User: The target is a LytR C-terminal domain-containing protein from Rhodococcus: STSSLTGLAPASAAPVRVFNNSEVAGLAAQTASLLEDDGFTISETGNYSDGLIATTSVFYGTGRGEQETAEAVAAALGVTAQPRFAGIADSSPGVIVIVTSQ
The starting binder is a nanobody, numbered sequentially along its chain: QVQLQESGGGLVQPGGSLRLSCAASGSTIRNKIMGWYRQTPGNQRELVATINALSILTYADSLKGRFTISRENAENTVYLQMNSLKPEDTAIYYCKYERYGAGRPPEYYWGQGTQVTVSS

The two are predicted to dock like this:
Amino acid sequence: STSSLTGLAPASAAPVRVFNNSEVAGLAAQTASLLEDDGFTISETGNYSDGLIATTSVFYGTGRGEQETAEAVAAALGVTAQPRFAGIADSSPGVIVIVTSQ
Amino acid sequence: QVQLQESGGGLVQPGGSLRLSCAASGSTIRNKIMGWYRQTPGNQRELVATINALSILTYADSLKGRFTISRENAENTVYLQMNSLKPEDTAIYYCKYERYGAGRPPEYYWGQGTQVTVSS
């Protein structure tokens, strides 16, 4: 369906959090700033240190609006959106962006 | 309104090199998704290379190692360095600008294209 996500953030947009999984200082904050310039609201930035993520990716859980929001965020960055993997499956509701140098 | 102007195409012998430029006006390209595509007669445009909002690069598999995309923010210009050119690289090369954001329609703009001809 293209109805609620065609060019507009839906009223049910999920919160977006950005985590750095690289050695580049400030990468999550830089990414959050880019997304804010595109009209997204970022609720948290931080570090992801429980493993190594091969490529920058956007993750969604099963909550309302999560997949749609994740797809919009991924489109804006030019990366892919995918379901949460086991290591983050139990994280708080919302879209999780994990950025790396790749 | 965003405008894209490609340049740098021309006639070159096999094995040669060319550097294409895509100068943008009406928007900065720093955090945009930019790409190079090419088209031969009777075919759809095909992806050559992209540089995304985070400056992560993607290349068509068949062109890996011969072509390099780069972005110069100070000049608001994207480049395509093409080395070891082959006759099958003959095509019109187009620059593309993409921006997607919350609460607005996606923005897409194409340049007018620059011809690359690889022939002895």
Where does it sit?

Model: It covers the target's helical residues T31, L34, D37, D38, A75, A76 and L77, along with loop residues including G39, F40, G78 and Q102. The nanobody's CDR1 and CDR2 gather around L77 and G78, while CDR3 reaches D38 through F40, A75 and A76. All structures and outcomes here are computed predictions about the interface, not measurements.

User: Each trial makes replacements in the incumbent, the best nanobody so far. The first is G103→I in CDR3, where glycine grazes target L8 and A9. Is it predicted to be beneficial, detrimental or neutral?

Model: Detrimental, by a large margin. I103 only brushes target L8 and P10, although binder Y100 gains contact with target L5. A branched side chain may restrict a loop that needs glycine's flexibility.

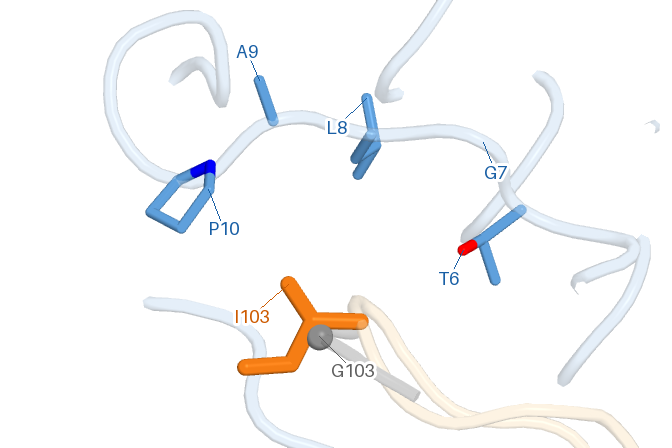
G103→I near target L8, A9 and P10, with the old side chain gray, the new one orange and target residues blue. Here and below, any dashes link polar atoms that lie close in one sampled model; the text follows the consensus of the predictions, so the two can differ.

User: Next come L54→I, Y100→T and G103→Y. L54 in CDR2 rests against target T31 and L77, and Y100 against A75 and A76. Is this variant predicted to be the better binder?

Model: No, predicted far worse, with no reliable placement on the target. Two packing residues and the glycine change together, so the cause cannot be isolated.

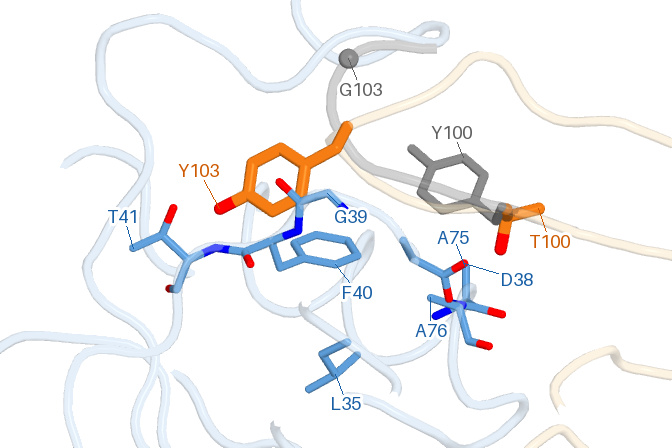
G103→Y and Y100→T laid onto the incumbent's pose, with target D38, F40, A75 and A76.

User: Take R30→S and N31→G in CDR1, with R104→L in CDR3. R30 has no lasting contact, N31 lies against target L34, and R104 skims G7, L8, D37 and D38. Does the modelled binder become less sticky?

Model: No, it is predicted to become stickier, and this becomes the incumbent. G31 just grazes target L34, while S30 and L104 make no consistent contact. The contacts do not explain the gain, and no single replacement can take the credit.

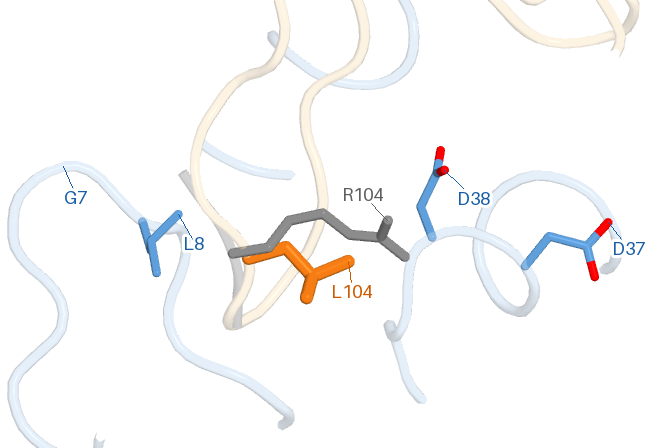
R104→L beside target G7, L8, D37 and D38.

User: Now G31→N, A102→P and L104→I. G31 grazes target L34 and L104 has no regular partner. A102 in CDR3 touches target A11, G39 and F40 and forms a backbone-to-backbone hydrogen bond with D38. Is complex formation favoured or disfavoured?

Model: Disfavoured, the predictions say. N31 gains a hydrogen bond to target L34's backbone, and I104 remains uninvolved. P102 still meets G39 and F40 but loses the D38 bond, plausibly because proline has no backbone NH. Binder R99 also loses a bond to target D37's backbone.

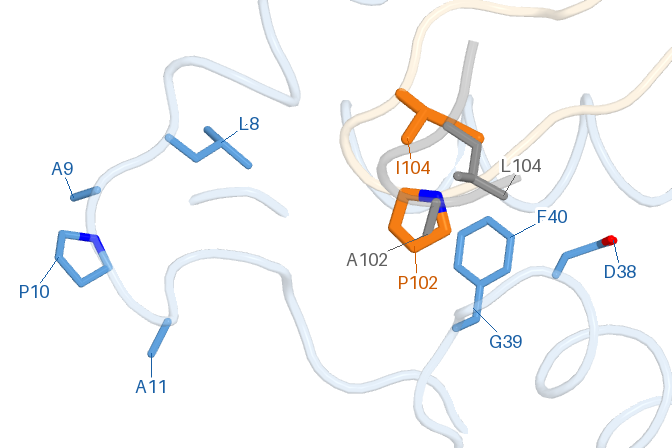
A102→P and L104→I with target A11, D38, G39 and F40.

User: Consider A53→L, L54→H and G103→H. A53 in CDR2 nestles against target L77, their backbones hydrogen bonded. L54 meets T31 and L77, and G103 skims L5, L8 and A11. Which label fits the prediction?

Model: Strongly detrimental, and no dependable complex emerges. Leucine may crowd the backbone pairing, and histidine may suit L77 poorly, but neither is tested alone.

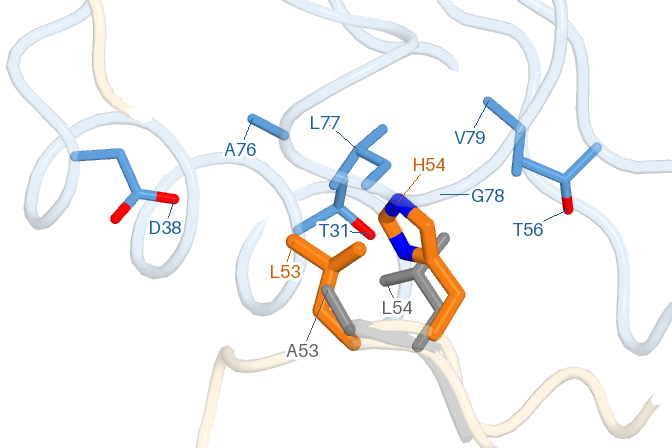
L54→H and A53→L superimposed on the incumbent's pose, with target T31, L77 and G78.

User: P106→G changes a CDR3 proline that has no persistent target contact. Is the variant predicted to bind better?

Model: No, predicted worse. G106 makes no steady contact either, but binder R99 loses its salt bridge with target D38 and its hydrogen bond to D37's backbone. Proline probably stiffens the loop and so holds R99 in place.

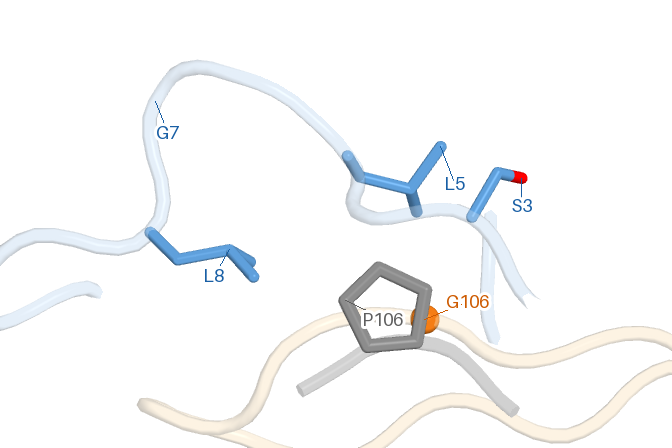
P106→G with target S3, L5, G7 and L8.

User: What about N52→D in CDR2? The asparagine sits against target L77 and G78 and hydrogen bonds to their backbone. Is the binder expected to become less sticky?

Model: Yes, far less sticky in the prediction, with no trustworthy pose. Aspartate has nearly the same shape, but swaps the amide's hydrogen bond donor for a negative charge. That probably leaves it facing backbone carbonyl oxygens it cannot satisfy.

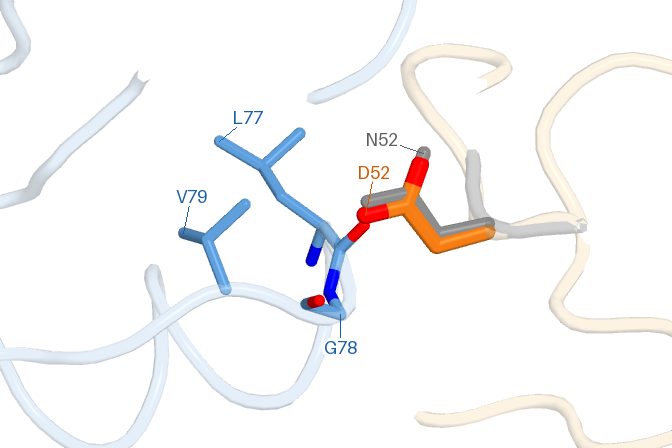
N52→D laid onto the incumbent's pose, beside target L77, G78 and V79.

User: The next trial combines Y100→D, G101→F and L104→F in CDR3. Y100 covers target A75 and A76, G101 brushes D38 and F40, and L104 has no fixed partner. Is complex formation favoured?

Model: It is predicted to be strongly disfavoured, and the nanobody finds no convincing position. Trading an aromatic ring for a charge against two alanines could be costly, though the phenylalanines may contribute.

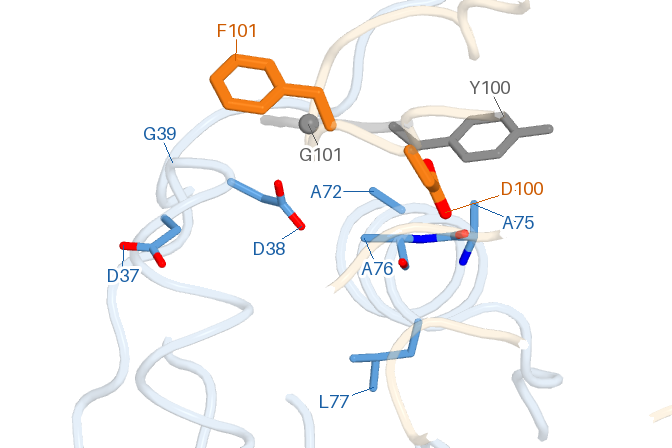
G101→F and Y100→D placed on the incumbent's pose, with target D37, D38, A75 and A76.

User: Then L54→Q, A102→L and P105→W. L54 touches target T31 and L77, A102 lies along D38 through F40, and P105 in CDR3 makes no stable contact. Beneficial, detrimental or neutral?

Model: Heavily detrimental in the prediction, which leaves the pose unresolved. Glutamine may weaken the nonpolar contact with L77, or the bulkier residues may disturb CDR3. This trial cannot separate those explanations.

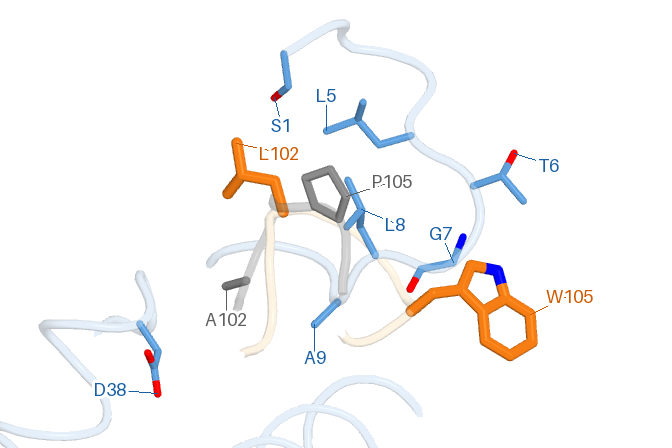
A102→L and P105→W overlaid on the incumbent's pose, with target L5, L8, A9 and D38.

User: G101→R replaces the glycine that lightly touches target D38 and F40. Is this predicted to be the better binder?

Model: Yes, predicted better, so R101 joins S30, G31 and L104 in the incumbent. The arginine settles against target D38. Its positive charge likely suits this acidic patch, although no salt bridge from R101 is seen.

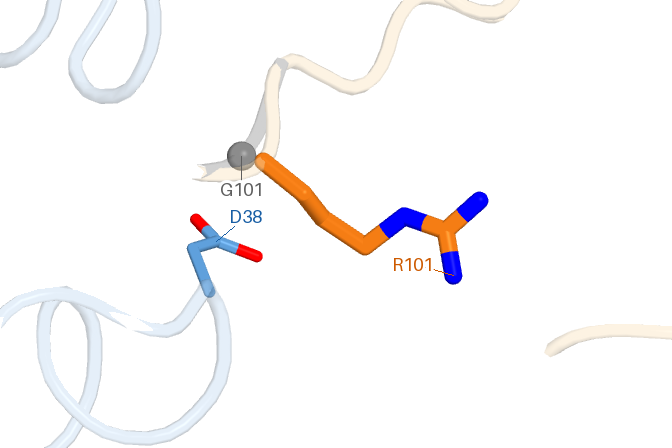
G101→R beside target D38.

User: Take L54→N, I56→T and Y100→I. L54 contacts target T31 and L77, I56 in CDR2 leans on Q102, and Y100 covers A75 and A76. Does predicted stickiness fall?

Model: Yes, sharply, and the model gives no credible docking. Both CDR2 positions become more polar while position 100 loses its ring, so lost packing is a plausible shared cause.

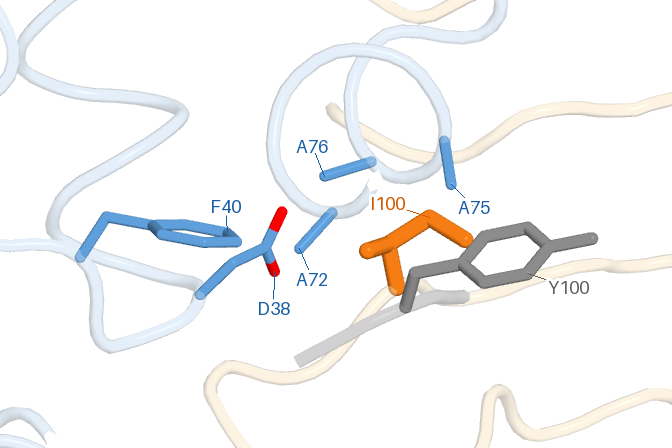
Y100→I set onto the incumbent's pose, with target F40, A72, A75 and A76.

User: Now N52→S, A53→V and R99→Q. N52 and A53 hydrogen bond to the target backbone around L77 and G78. R99 in CDR3 bonds to D37's backbone and forms a salt bridge with D38. Is formation favoured or disfavoured?

Model: Greatly disfavoured in the model, and any placement is uncertain. Serine may be too short, valine too bulky, and glutamine cannot form a salt bridge. Their separate effects are unknown.

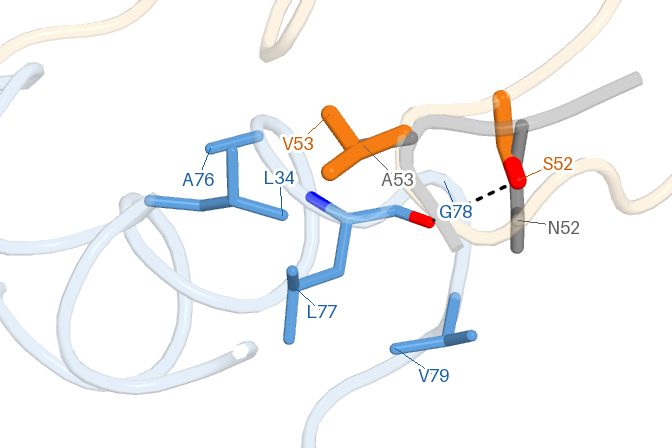
A53→V and N52→S near target L34, L77 and G78.

User: R99→Y changes only that arginine, the partner of target D37 and D38. Which label does the prediction give?

Model: Detrimental. Y99 merely grazes both aspartates, losing the hydrogen bond and salt bridge, while binder A53 gains contact with target L34. A neutral ring apparently cannot replace the charge pairing.

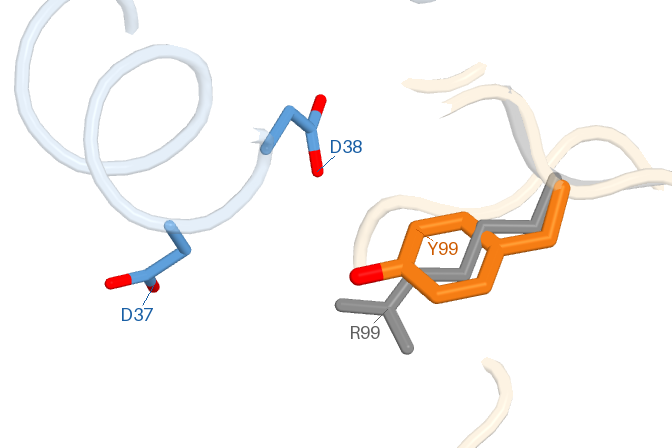
R99→Y with target D37 and D38.

User: Consider I33→A, L57→I and A102→V. I33 in CDR1 presses against target L77 and G78, L57 in CDR2 has no lasting contact, and A102 bonds to D38 while touching G39 and F40. Is the variant predicted to bind better?

Model: No, predicted far worse, and the pose shifts. A33 loses its hold on the target and I57 stays uninvolved. V102 keeps alanine's contacts and adds target P10, binder L54 reaches target T56, and binder G103 forms a backbone bond with target L8. Losing I33's nonpolar bulk is the likeliest cause, though it is not isolated.

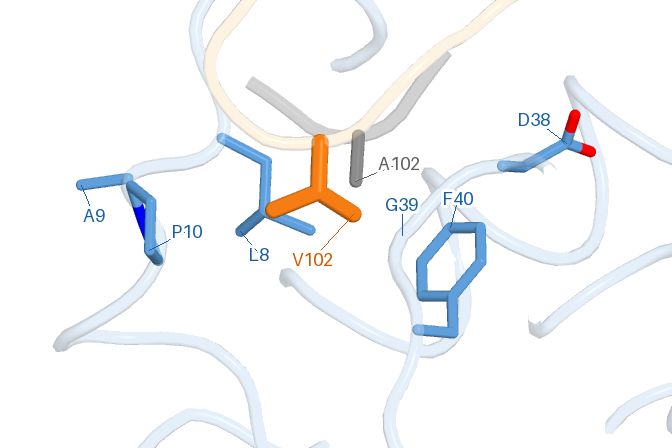
A102→V with target P10, D38, G39 and F40.

User: Next are G31→N, R101→G and L104→R. G31 skims target L34, R101 rests on D38, and L104 has no steady partner. Does the modelled binder become less sticky?

Model: Yes, it is predicted to be much less sticky. N31 lies against target L34, and R104 meets D38 and bonds to D37's backbone, while G101 only brushes G7, D38 and F40. Losing R101 probably matters, and an arginine at 104 does not make up for these combined reversions.

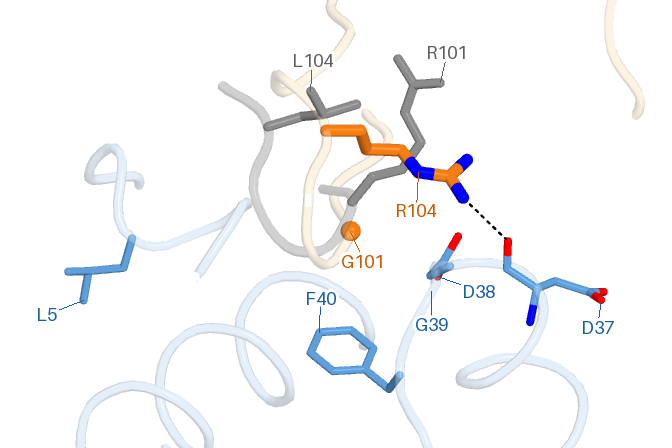
L104→R and R101→G with target D37, D38 and F40.

User: What about A102→L alone? The alanine bonds to target D38's backbone and touches G39 and F40. Is complex formation favoured or disfavoured?

Model: Neither; predicted formation is about the same, so the incumbent stays. L102 keeps those interactions and also reaches target L8, P10 and A13, without evident benefit. The backbone bond probably matters more here than side chain size.

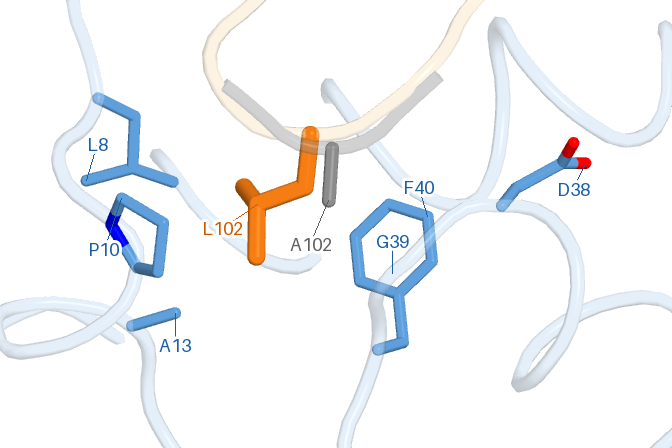
A102→L among target L8, P10, A13, D38, G39 and F40.

User: Which design is best overall?

Model: The one carrying R30→S, N31→G, G101→R and R104→L. It has a confidently modelled interface and is predicted to bind far better than the start.
Its sequence is: QVQLQESGGGLVQPGGSLRLSCAASGSTISGKIMGWYRQTPGNQRELVATINALSILTYADSLKGRFTISRENAENTVYLQMNSLKPEDTAIYYCKYERYRAGLPPEYYWGQGTQVTVSS

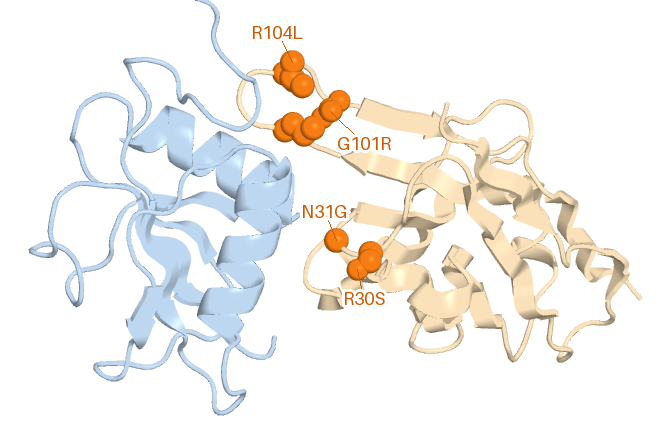
The whole final complex, with the target pale blue, the binder pale orange and side chains that differ from the start as orange spheres.

User: What does this target want from a binder?

Model: Around target L77 and G78, the predictions favor an amide at binder position 52, where aspartate fares very poorly. They also favor keeping small A53, nonpolar I33, L54 and I56, and aromatic Y100 over target A75 and A76, although those positions change only in combinations.

At target D37 and D38, they favor arginines at binder positions 99 and 101. Position 102 appears to need a residue that preserves the backbone hydrogen bond, with alanine and leucine comparable. G103 and P106 probably maintain the shape of CDR3 despite making little or no contact.

The predictions argue against removing R99's charge, adding bulk at 103, loosening the loop at 106 and, less certainly, placing proline at 102. Extra contacts with the target's N-terminal stretch bring no predicted gain in these trials.